# Designing a minibinder for Algoriphagus 6-phosphogluconolactonase

A phenylalanine juts from a helix of the target, 6-phosphogluconolactonase from Algoriphagus, into a site that mixes nonpolar surface with acidic side chains. A 65-residue minibinder meets this site with strands, loops and a helix.

Target sequence: MKIHSFASADAVAHEAALYIAQAARKAIFDHGRFTFAISGGRTPWEMLKFLSKEKLAWEKIFIFQVDERIAPDGHPDRNLTQFFKTMEGSGLMTRVNVFPMPVTQENLEEACMEYSETIAQVKGEAPFDLIHLGMGADGHTASLVPNDPICEVKDKDIAITTNLYQGRLRMSVTYPFIAKAKEIMWVITGDEKREMYHRFLDGDETIPAGKISKDNAVVFTDL

Starting binder: MRIELLASFTKKNDPNTRVFIYRVTDDDGDIAYLAVYKIREEDGEFFYFYYRFYPILLPRLLKRQ

Structure prediction before any mutation:
Amino acid sequence: MKIHSFASADAVAHEAALYIAQAARKAIFDHGRFTFAISGGRTPWEMLKFLSKEKLAWEKIFIFQVDERIAPDGHPDRNLTQFFKTMEGSGLMTRVNVFPMPVTQENLEEACMEYSETIAQVKGEAPFDLIHLGMGADGHTASLVPNDPICEVKDKDIAITTNLYQGRLRMSVTYPFIAKAKEIMWVITGDEKREMYHRFLDGDETIPAGKISKDNAVVFTDL
Amino acid sequence: MRIELLASFTKKNDPNTRVFIYRVTDDDGDIAYLAVYKIREEDGEFFYFYYRFYPILLPRLLKRQ
């Protein structure tokens, strides 16, 4: 697993954005589209802002969410709210194809199945190109939260958490979905994550992030 | 450029959110679909966002009104 270490979260965000841009160019050259899933967080939003400045065939880029808080549209807890605030003024929202997780639907199990089907239809026979993951200080990734039954889901690509995490249920990609991606890009920043980052590097499978294969992964970190 | 409003509705489970669905045809005849969200916040101000959506989503967005 290749590790890219930088002196600051800002440098991590910038270099991770350049990596995504190059992955996009390669995927578009290879099979005509780039399928990308993004997690939320302070560093990921800065990364997205850097990415928005790259010259890309944006109409061939398809952005999905890794996870989303179940909350009303526009609520500051929503990853989608922060995504659109970050992209404000870029001119890209009429070009790039965005796929919000449908967390405001009445039937959330149907919403998960619909999101799965949309992903399959968009990617076609090609693999899902790139999943961006972060890691919490508790070892969670996506909304694969320690001790939540979502971590045991084997038969669905998209699922809902059973327990509240920081006050909300969440829709999330699952281990089966992550395992099928062509590449995983980890962005892990902040001193508070240092202990958990070492456990992650050691392949500690008692934390959710530790159960994900490192064979097709790259890490961007300030640790 | 031609901009056509296909639908507008208040979200069933969120009376503070109004959605507008547009089809935009440029001068070359290329078509894009836009979803525009107008959301009333607690302070009475509005938050707006919009995004281009892939045509596969059109029936699903219209079904949710």

All structures are computed, and each mutation's effect is inferred from the predicted interface rather than measured. Mutations are always in the binder, and each mutant is compared with its parent sequence, the best design up to that point.

## Tyr37Phe/Ile39Arg/Arg64Ile

Q: How would you characterise the binding outcome of Tyr37Phe/Ile39Arg/Arg64Ile?

A: Greatly impaired predicted binding, so the parent sequence stays. In the parent, Tyr37 and Ile39 rest against target Asp73, while Arg64 touches target Gln105 and forms a salt bridge with Glu114. The mutant cannot be placed reliably, and no single mutation can be blamed.

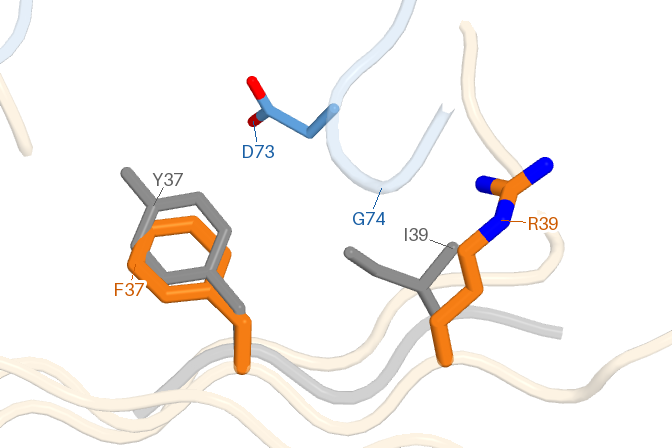
Ile39Arg and Tyr37Phe near target Asp73 and Gly74, with old side chains gray, new ones orange and target residues blue. Only one of the repeated predictions is pictured each time, with dashes for its possible hydrogen bonds; the text follows the consensus of the predictions, so the two can differ.

## Asn13Arg/Tyr50Val

Q: Would Asn13Arg/Tyr50Val be a step backward for this binder?

A: No, the prediction is more like standing still, and neither mutation is kept. Arg13 lies against target Glu106, which asparagine only grazes, while valine gives up most of Tyr50's contact with target Met93 and Thr94. The changes may offset each other, or both may matter little.

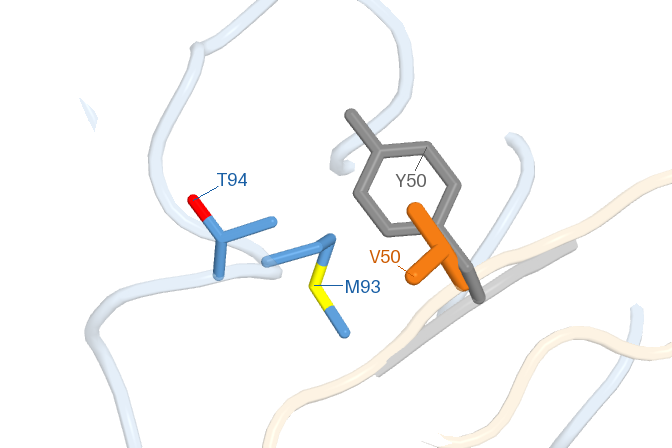
Tyr50Val beside target Met93 and Thr94.

## Asp14Glu/Phe49Tyr

Q: Could you say whether the binder attaches better after Asp14Glu/Phe49Tyr?

A: Yes, it is predicted to attach better, and both mutations carry forward. Loop residue Asp14 hardly reaches the target. Glutamate, one carbon longer, hydrogen-bonds to target Thr104 and the backbone of Asp73, despite the nearby like charge. Either ring at binder position 49 meets target Phe84. The added reach plausibly helps, though neither mutation is tested alone.

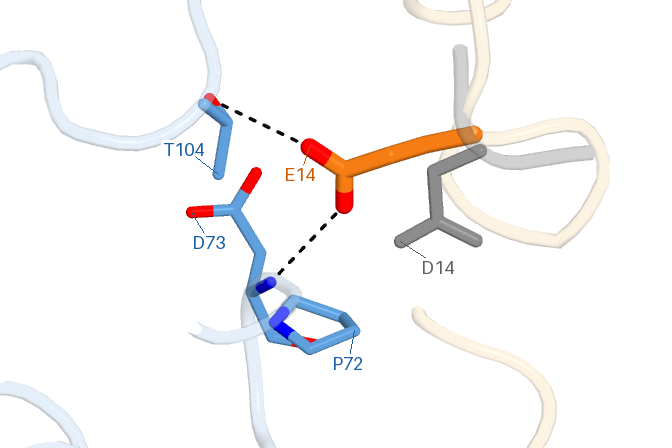
Asp14Glu beside target Pro72, Asp73 and Thr104.

## Leu34Pro/Arg60Pro

Q: True or false: Leu34Pro/Arg60Pro would outperform the parent sequence in binding the target.

A: False, it is predicted to underperform badly and is dropped. In the parent, Leu34 contacts target Thr94, and Arg60 forms a salt bridge with target Glu117 and hydrogen bonds with Thr118 and the Glu114 backbone. No dependable binding mode emerges for the mutant. Proline lacks a backbone amide hydrogen and probably disrupts the binder's strand at 34, its helix at 60, or both.

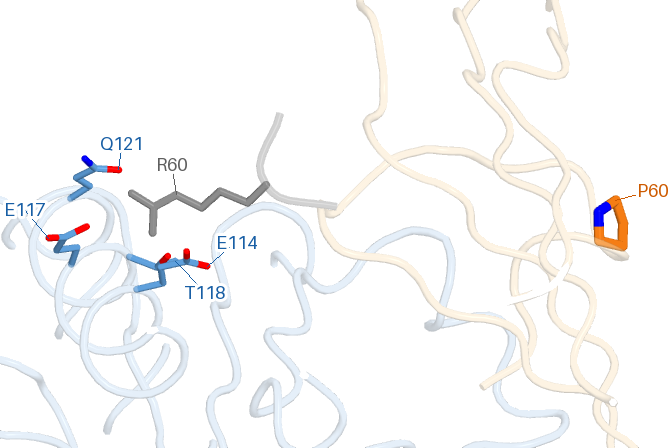
Arg60Pro laid onto the parent's pose, near target Glu114, Glu117, Thr118 and Gln121.

## Leu34Ile/Ile39Val/Ile56Val

Q: Is Leu34Ile/Ile39Val/Ile56Val harmful or helpful?

A: Harmful, according to the prediction, so the parent sequence stands. The new side chains still touch target Thr94, Asp73 and Gln121, respectively. Elsewhere, binder Tyr37 leaves target Asp73, and binder Arg64 leaves target Gln105 and Glu114. These conservative mutations may shift the fit, but their own contacts do not explain the loss.

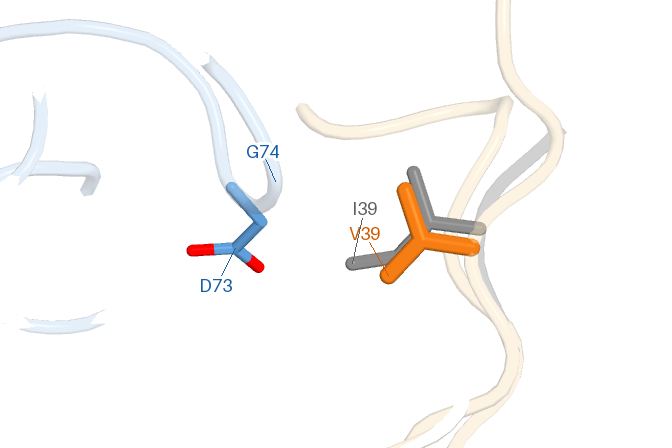
Ile39Val beside target Asp73 and Gly74.

## Lys12Arg/Leu34Ile/Tyr54Leu

Q: Does the Lys12Arg/Leu34Ile/Tyr54Leu mutant bind less or more avidly than the parent sequence?

A: More avidly, as modelled, and it becomes the parent sequence. Binder position 12 still only brushes target Glu106, and position 34 stays on target Thr94. Leu54 keeps tyrosine's contact with target Phe99 but loses Phe62 and Val122, and binder Arg64 loses its salt bridge. The contacts offer no clear reason for the gain.

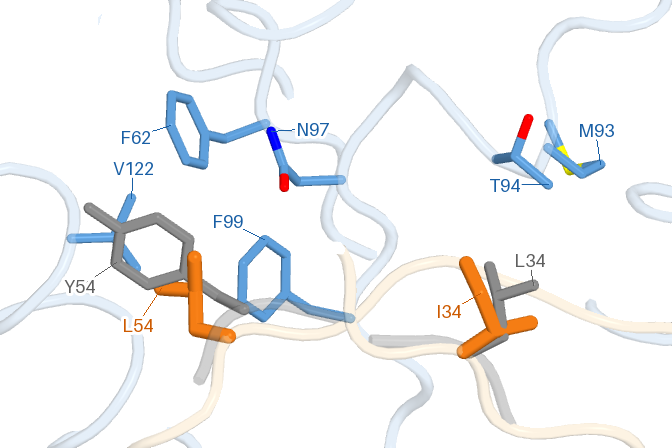
Tyr54Leu and Leu34Ile with target Phe62, Thr94, Phe99 and Val122.

## Ile56Val

Q: Characterise the binding outcome of Ile56Val alone.

A: Essentially unchanged predicted binding, so isoleucine stays. Both side chains reach target Gln121 from the binder's helix, suggesting that the extra carbon adds little. With Leu34Ile also tolerated, Ile39Val becomes the likeliest cause of the Leu34Ile/Ile39Val/Ile56Val setback, although the backgrounds differ.

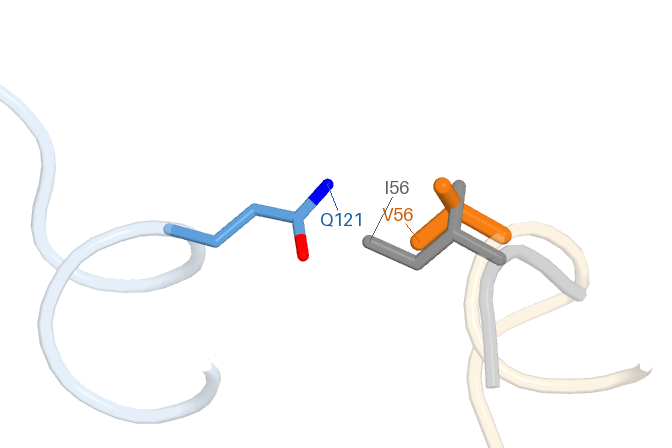
Ile56Val beside target Gln121.

## Glu41Met

Q: Would Glu41Met set this binder back?

A: No, it is a predicted step forward and is kept. Glutamate scarcely meets target Gly74, whereas methionine settles against it. Binder Thr17 gains a hydrogen bond to target Asp73, and binder Arg64 regains target Gln105 and Glu114, though some other contacts lapse. A flexible, neutral side chain probably suits this acidic target loop better than another negative charge.

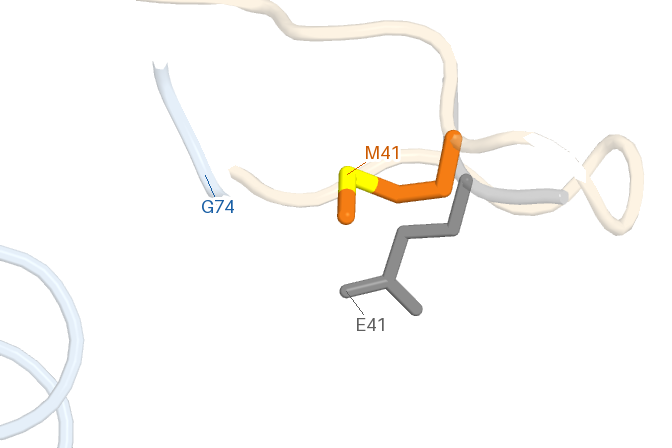
Glu41Met beside target Gly74.

## Tyr51Phe/Leu57Ala

Q: Could you say whether Tyr51Phe/Leu57Ala makes the binder attach better than before?

A: No, it is expected to attach far less well and is discarded. Tyr51 lies against target Phe84, Val98 and Pro100, but phenylalanine retains only Pro100. Alanine loses Leu57's hold on target Phe99 and Thr118. Both mutations thin the nonpolar contact, so either could contribute.

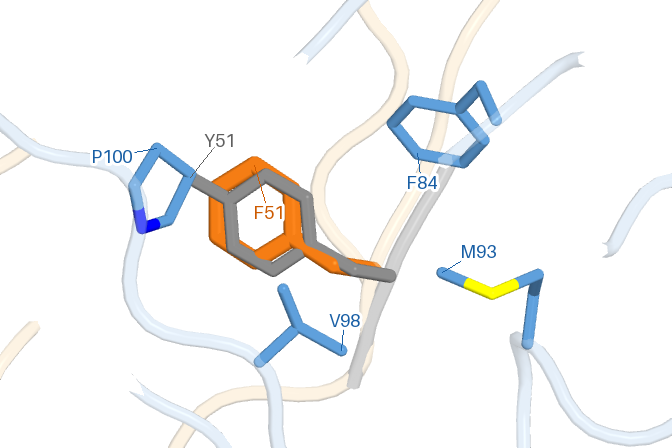
Tyr51Phe among target Phe84, Met93, Val98 and Pro100.

## Asn13Leu/Tyr49Arg

Q: True or false: Asn13Leu/Tyr49Arg would bind better than the parent sequence.

A: False, its computed binding is much worse, and the parent stays. In the parent, Asn13 touches target Glu106, and Tyr49 covers target Leu80 and Phe84. The mutant has no trustworthy placement. A charge against that hydrophobic patch is a plausible cause, but Asn13Leu may share the blame.

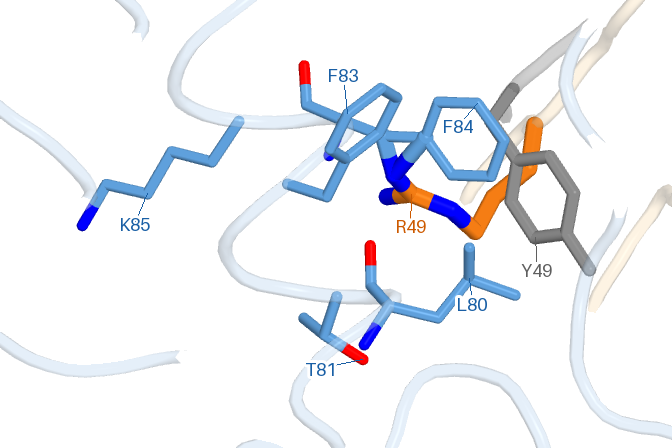
Tyr49Arg near target Leu80, Thr81, Phe84 and Lys85.

## Asn13Ile/Ile56Val

Q: Does Asn13Ile/Ile56Val help or harm?

A: Neither, as predicted, and it is not kept. Ile13 extends asparagine's contact with target Glu106 to Thr104 and Gln105, while Val56 stays on target Gln121. Binder Arg12 gains a salt bridge to target Glu106, and binder Lys63 replaces Arg64 as the partner of target Glu114. Broader contact need not improve a design.

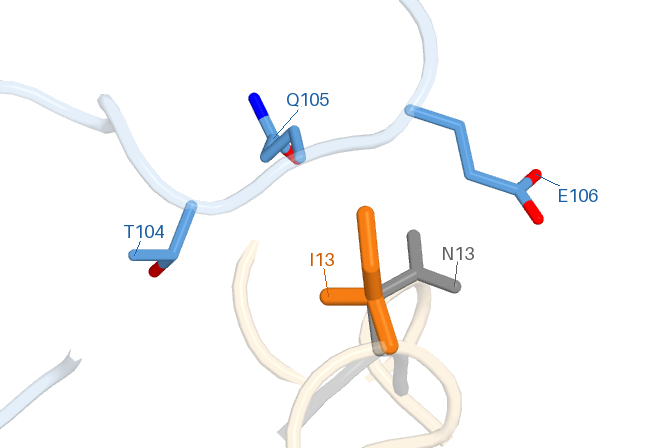
Asn13Ile beside target Thr104, Gln105 and Glu106.

## Ile21Leu/Tyr50Ala

Q: May I ask whether Ile21Leu/Tyr50Ala binds less or more avidly than the parent sequence?

A: More avidly in the prediction, and both mutations carry forward. Position 21 makes no lasting target contact either way, and alanine sheds most of Tyr50's contact with target Met93 and Thr94. Nearby, binder Arg52 trades a backbone hydrogen bond with target Met93 for one with Val96. Removing the ring may let the strand settle differently, though Ile21Leu could act within the binder.

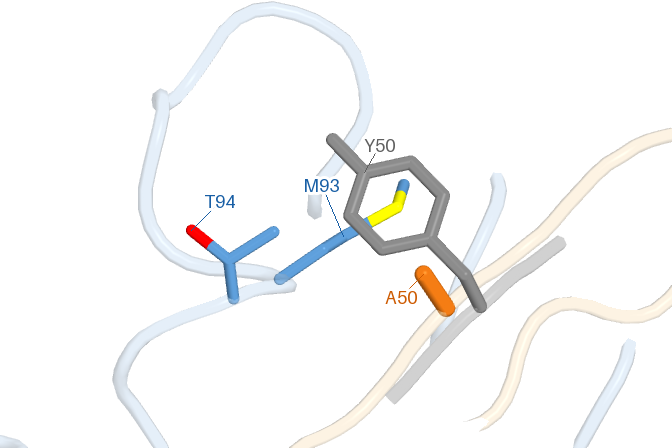
Tyr50Ala beside target Met93 and Thr94.

## Asp30Asn/Ile56Val/Arg60His

Q: What is the binding outcome of Asp30Asn/Ile56Val/Arg60His?

A: Little change in computed binding, so the parent sequence remains. Position 30 has no stable target partner, and Val56 rests on target Gln121. His60 touches target Glu114 but lacks arginine's hydrogen bonds and its salt bridge to target Glu117, which suggests these are dispensable here.

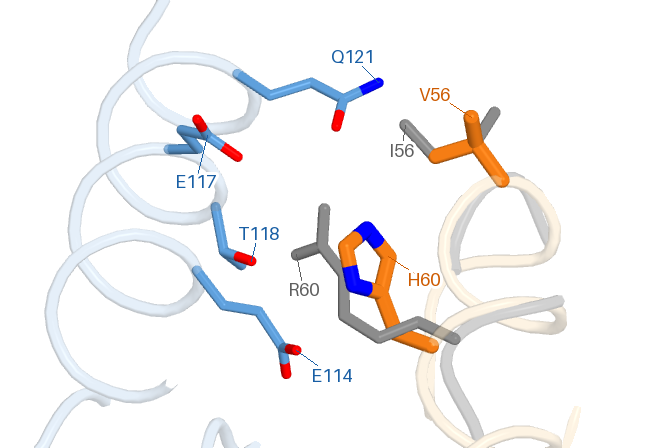
Arg60His and Ile56Val near target Glu114, Glu117, Thr118 and Gln121.

## Ala32Phe/Leu54His

Q: Would Ala32Phe/Leu54His be a step backward?

A: No, predicted binding stays about level, and the mutant is set aside. Neither residue at position 32 engages the target consistently. His54 touches target Phe62 and Phe99, as Leu54 does in this parent, so this binder loop position seems to accept a more polar side chain.

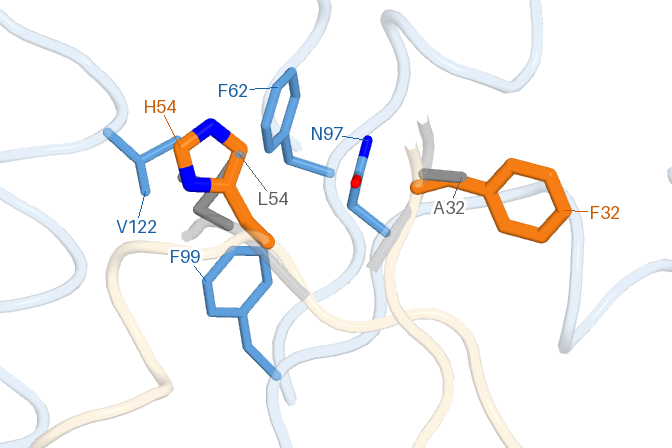
Leu54His and Ala32Phe with target Phe62, Asn97, Phe99 and Val122.

## Glu14Arg/Tyr51Phe

Q: Can you tell whether the binder attaches better after Glu14Arg/Tyr51Phe?

A: Its modelled attachment is far weaker, so the parent sequence stays. Arg14 hydrogen-bonds to the backbone of target Thr104 but loses glutamate's contacts with target Pro72 and Asp73. Phe51 keeps target Phe84 and Pro100 but loses Val98, and binder Thr17 and Arg52 lose hydrogen bonds. Tyr51Phe again accompanies a large loss, hinting that the hydroxyl matters, although it is never tested alone.

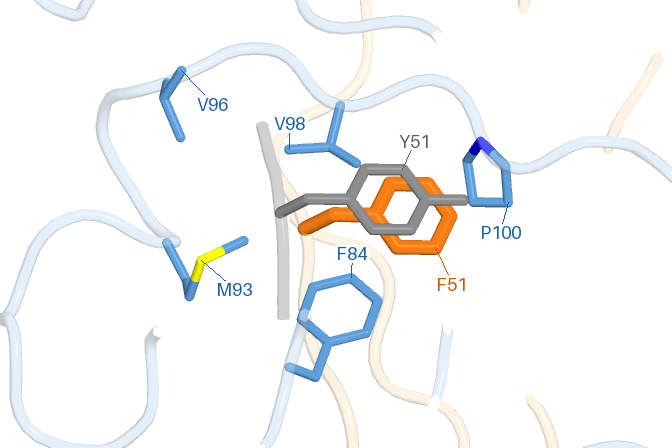
Tyr51Phe among target Phe84, Met93, Val96, Val98 and Pro100.

## Ala50Gly/Leu54Ile

Q: True or false: Ala50Gly/Leu54Ile would outperform the parent sequence.

A: False, the two roughly tie in predicted binding, and the parent is retained. Gly50, like alanine, only skims target Phe84 and Met93. Ile54 keeps target Phe99 but loses Phe62, suggesting that the latter contact contributes little.

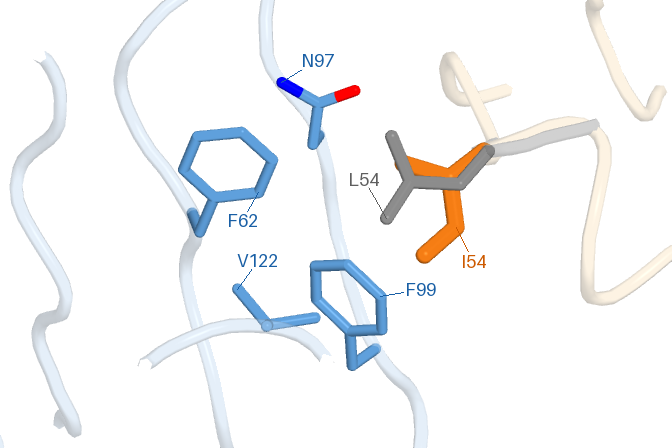
Leu54Ile near target Phe62, Asn97, Phe99 and Val122.

## Ile56Val in the current parent sequence

Q: Is Ile56Val harmful or helpful in this background?

A: Neither, by the prediction, so Ile56 stays. Both side chains now only graze target Gln121, consistent with a position at the margin of the interface.

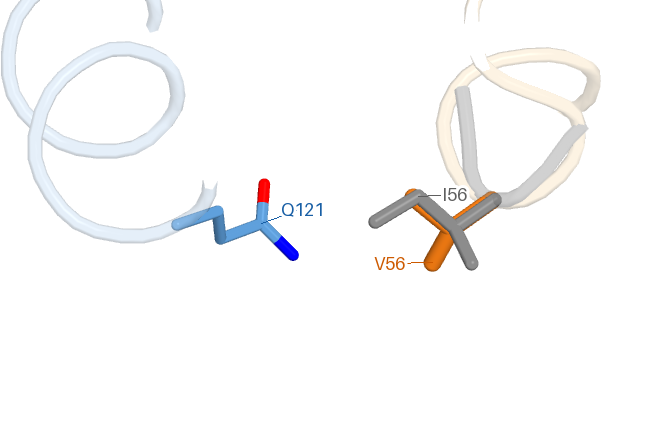
Ile56Val next to target Gln121.

## The resulting design

The best design overall is the Ile21Leu/Tyr50Ala mutant, predicted to bind far better than the starting binder. In full, it carries Lys12Arg/Asp14Glu/Ile21Leu/Leu34Ile/Glu41Met/Phe49Tyr/Tyr50Ala/Tyr54Leu.

Final sequence: MRIELLASFTKRNEPNTRVFLYRVTDDDGDIAYIAVYKIRMEDGEFFYYAYRFLPILLPRLLKRQ

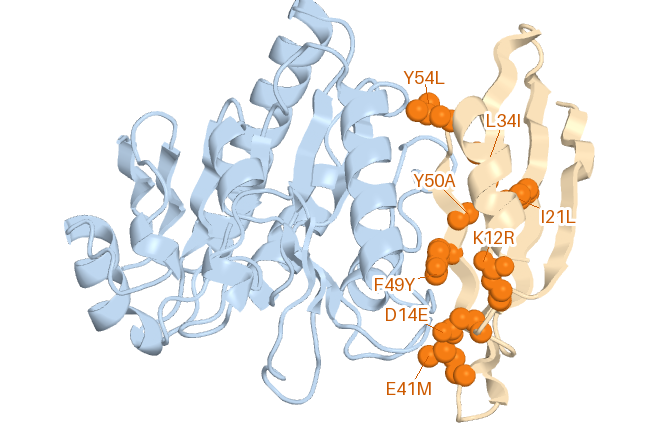
The whole final complex, with the target pale blue, the binder pale orange and side chains that differ from the start as orange spheres.

## What this target wants from a binder

The predictions favor an aromatic strand across the target's hydrophobic centre, with binder Tyr49 on target Leu80, Phe84 and Met93, and binder Tyr51 on target Phe84, Val98 and Pro100. A small residue suffices between them, and the backbone of binder Arg52 pairs with target Val96. Binder Leu54 and Leu57 cover target Phe99, with histidine or isoleucine also tolerated at 54.

Around target Asp73 and Gly74, the favored binder offers a salt bridge from Lys11, hydrogen bonds from Glu14 and Thr17, and nonpolar contact from Ile39 and Met41. Only Glu41Met is shown to help on its own. Binder Arg60 and Arg64 pair with target Glu117 and Glu114, but these salt bridges appear dispensable, and binder positions 13 and 56 allow some variation.

The predictions argue against proline in the binder's strand or helix, arginine at 14, 39 or 49, shortening Ile39 or Leu57, and removing the Tyr51 hydroxyl. Each of these cautions is an inference from mutants carrying several mutations.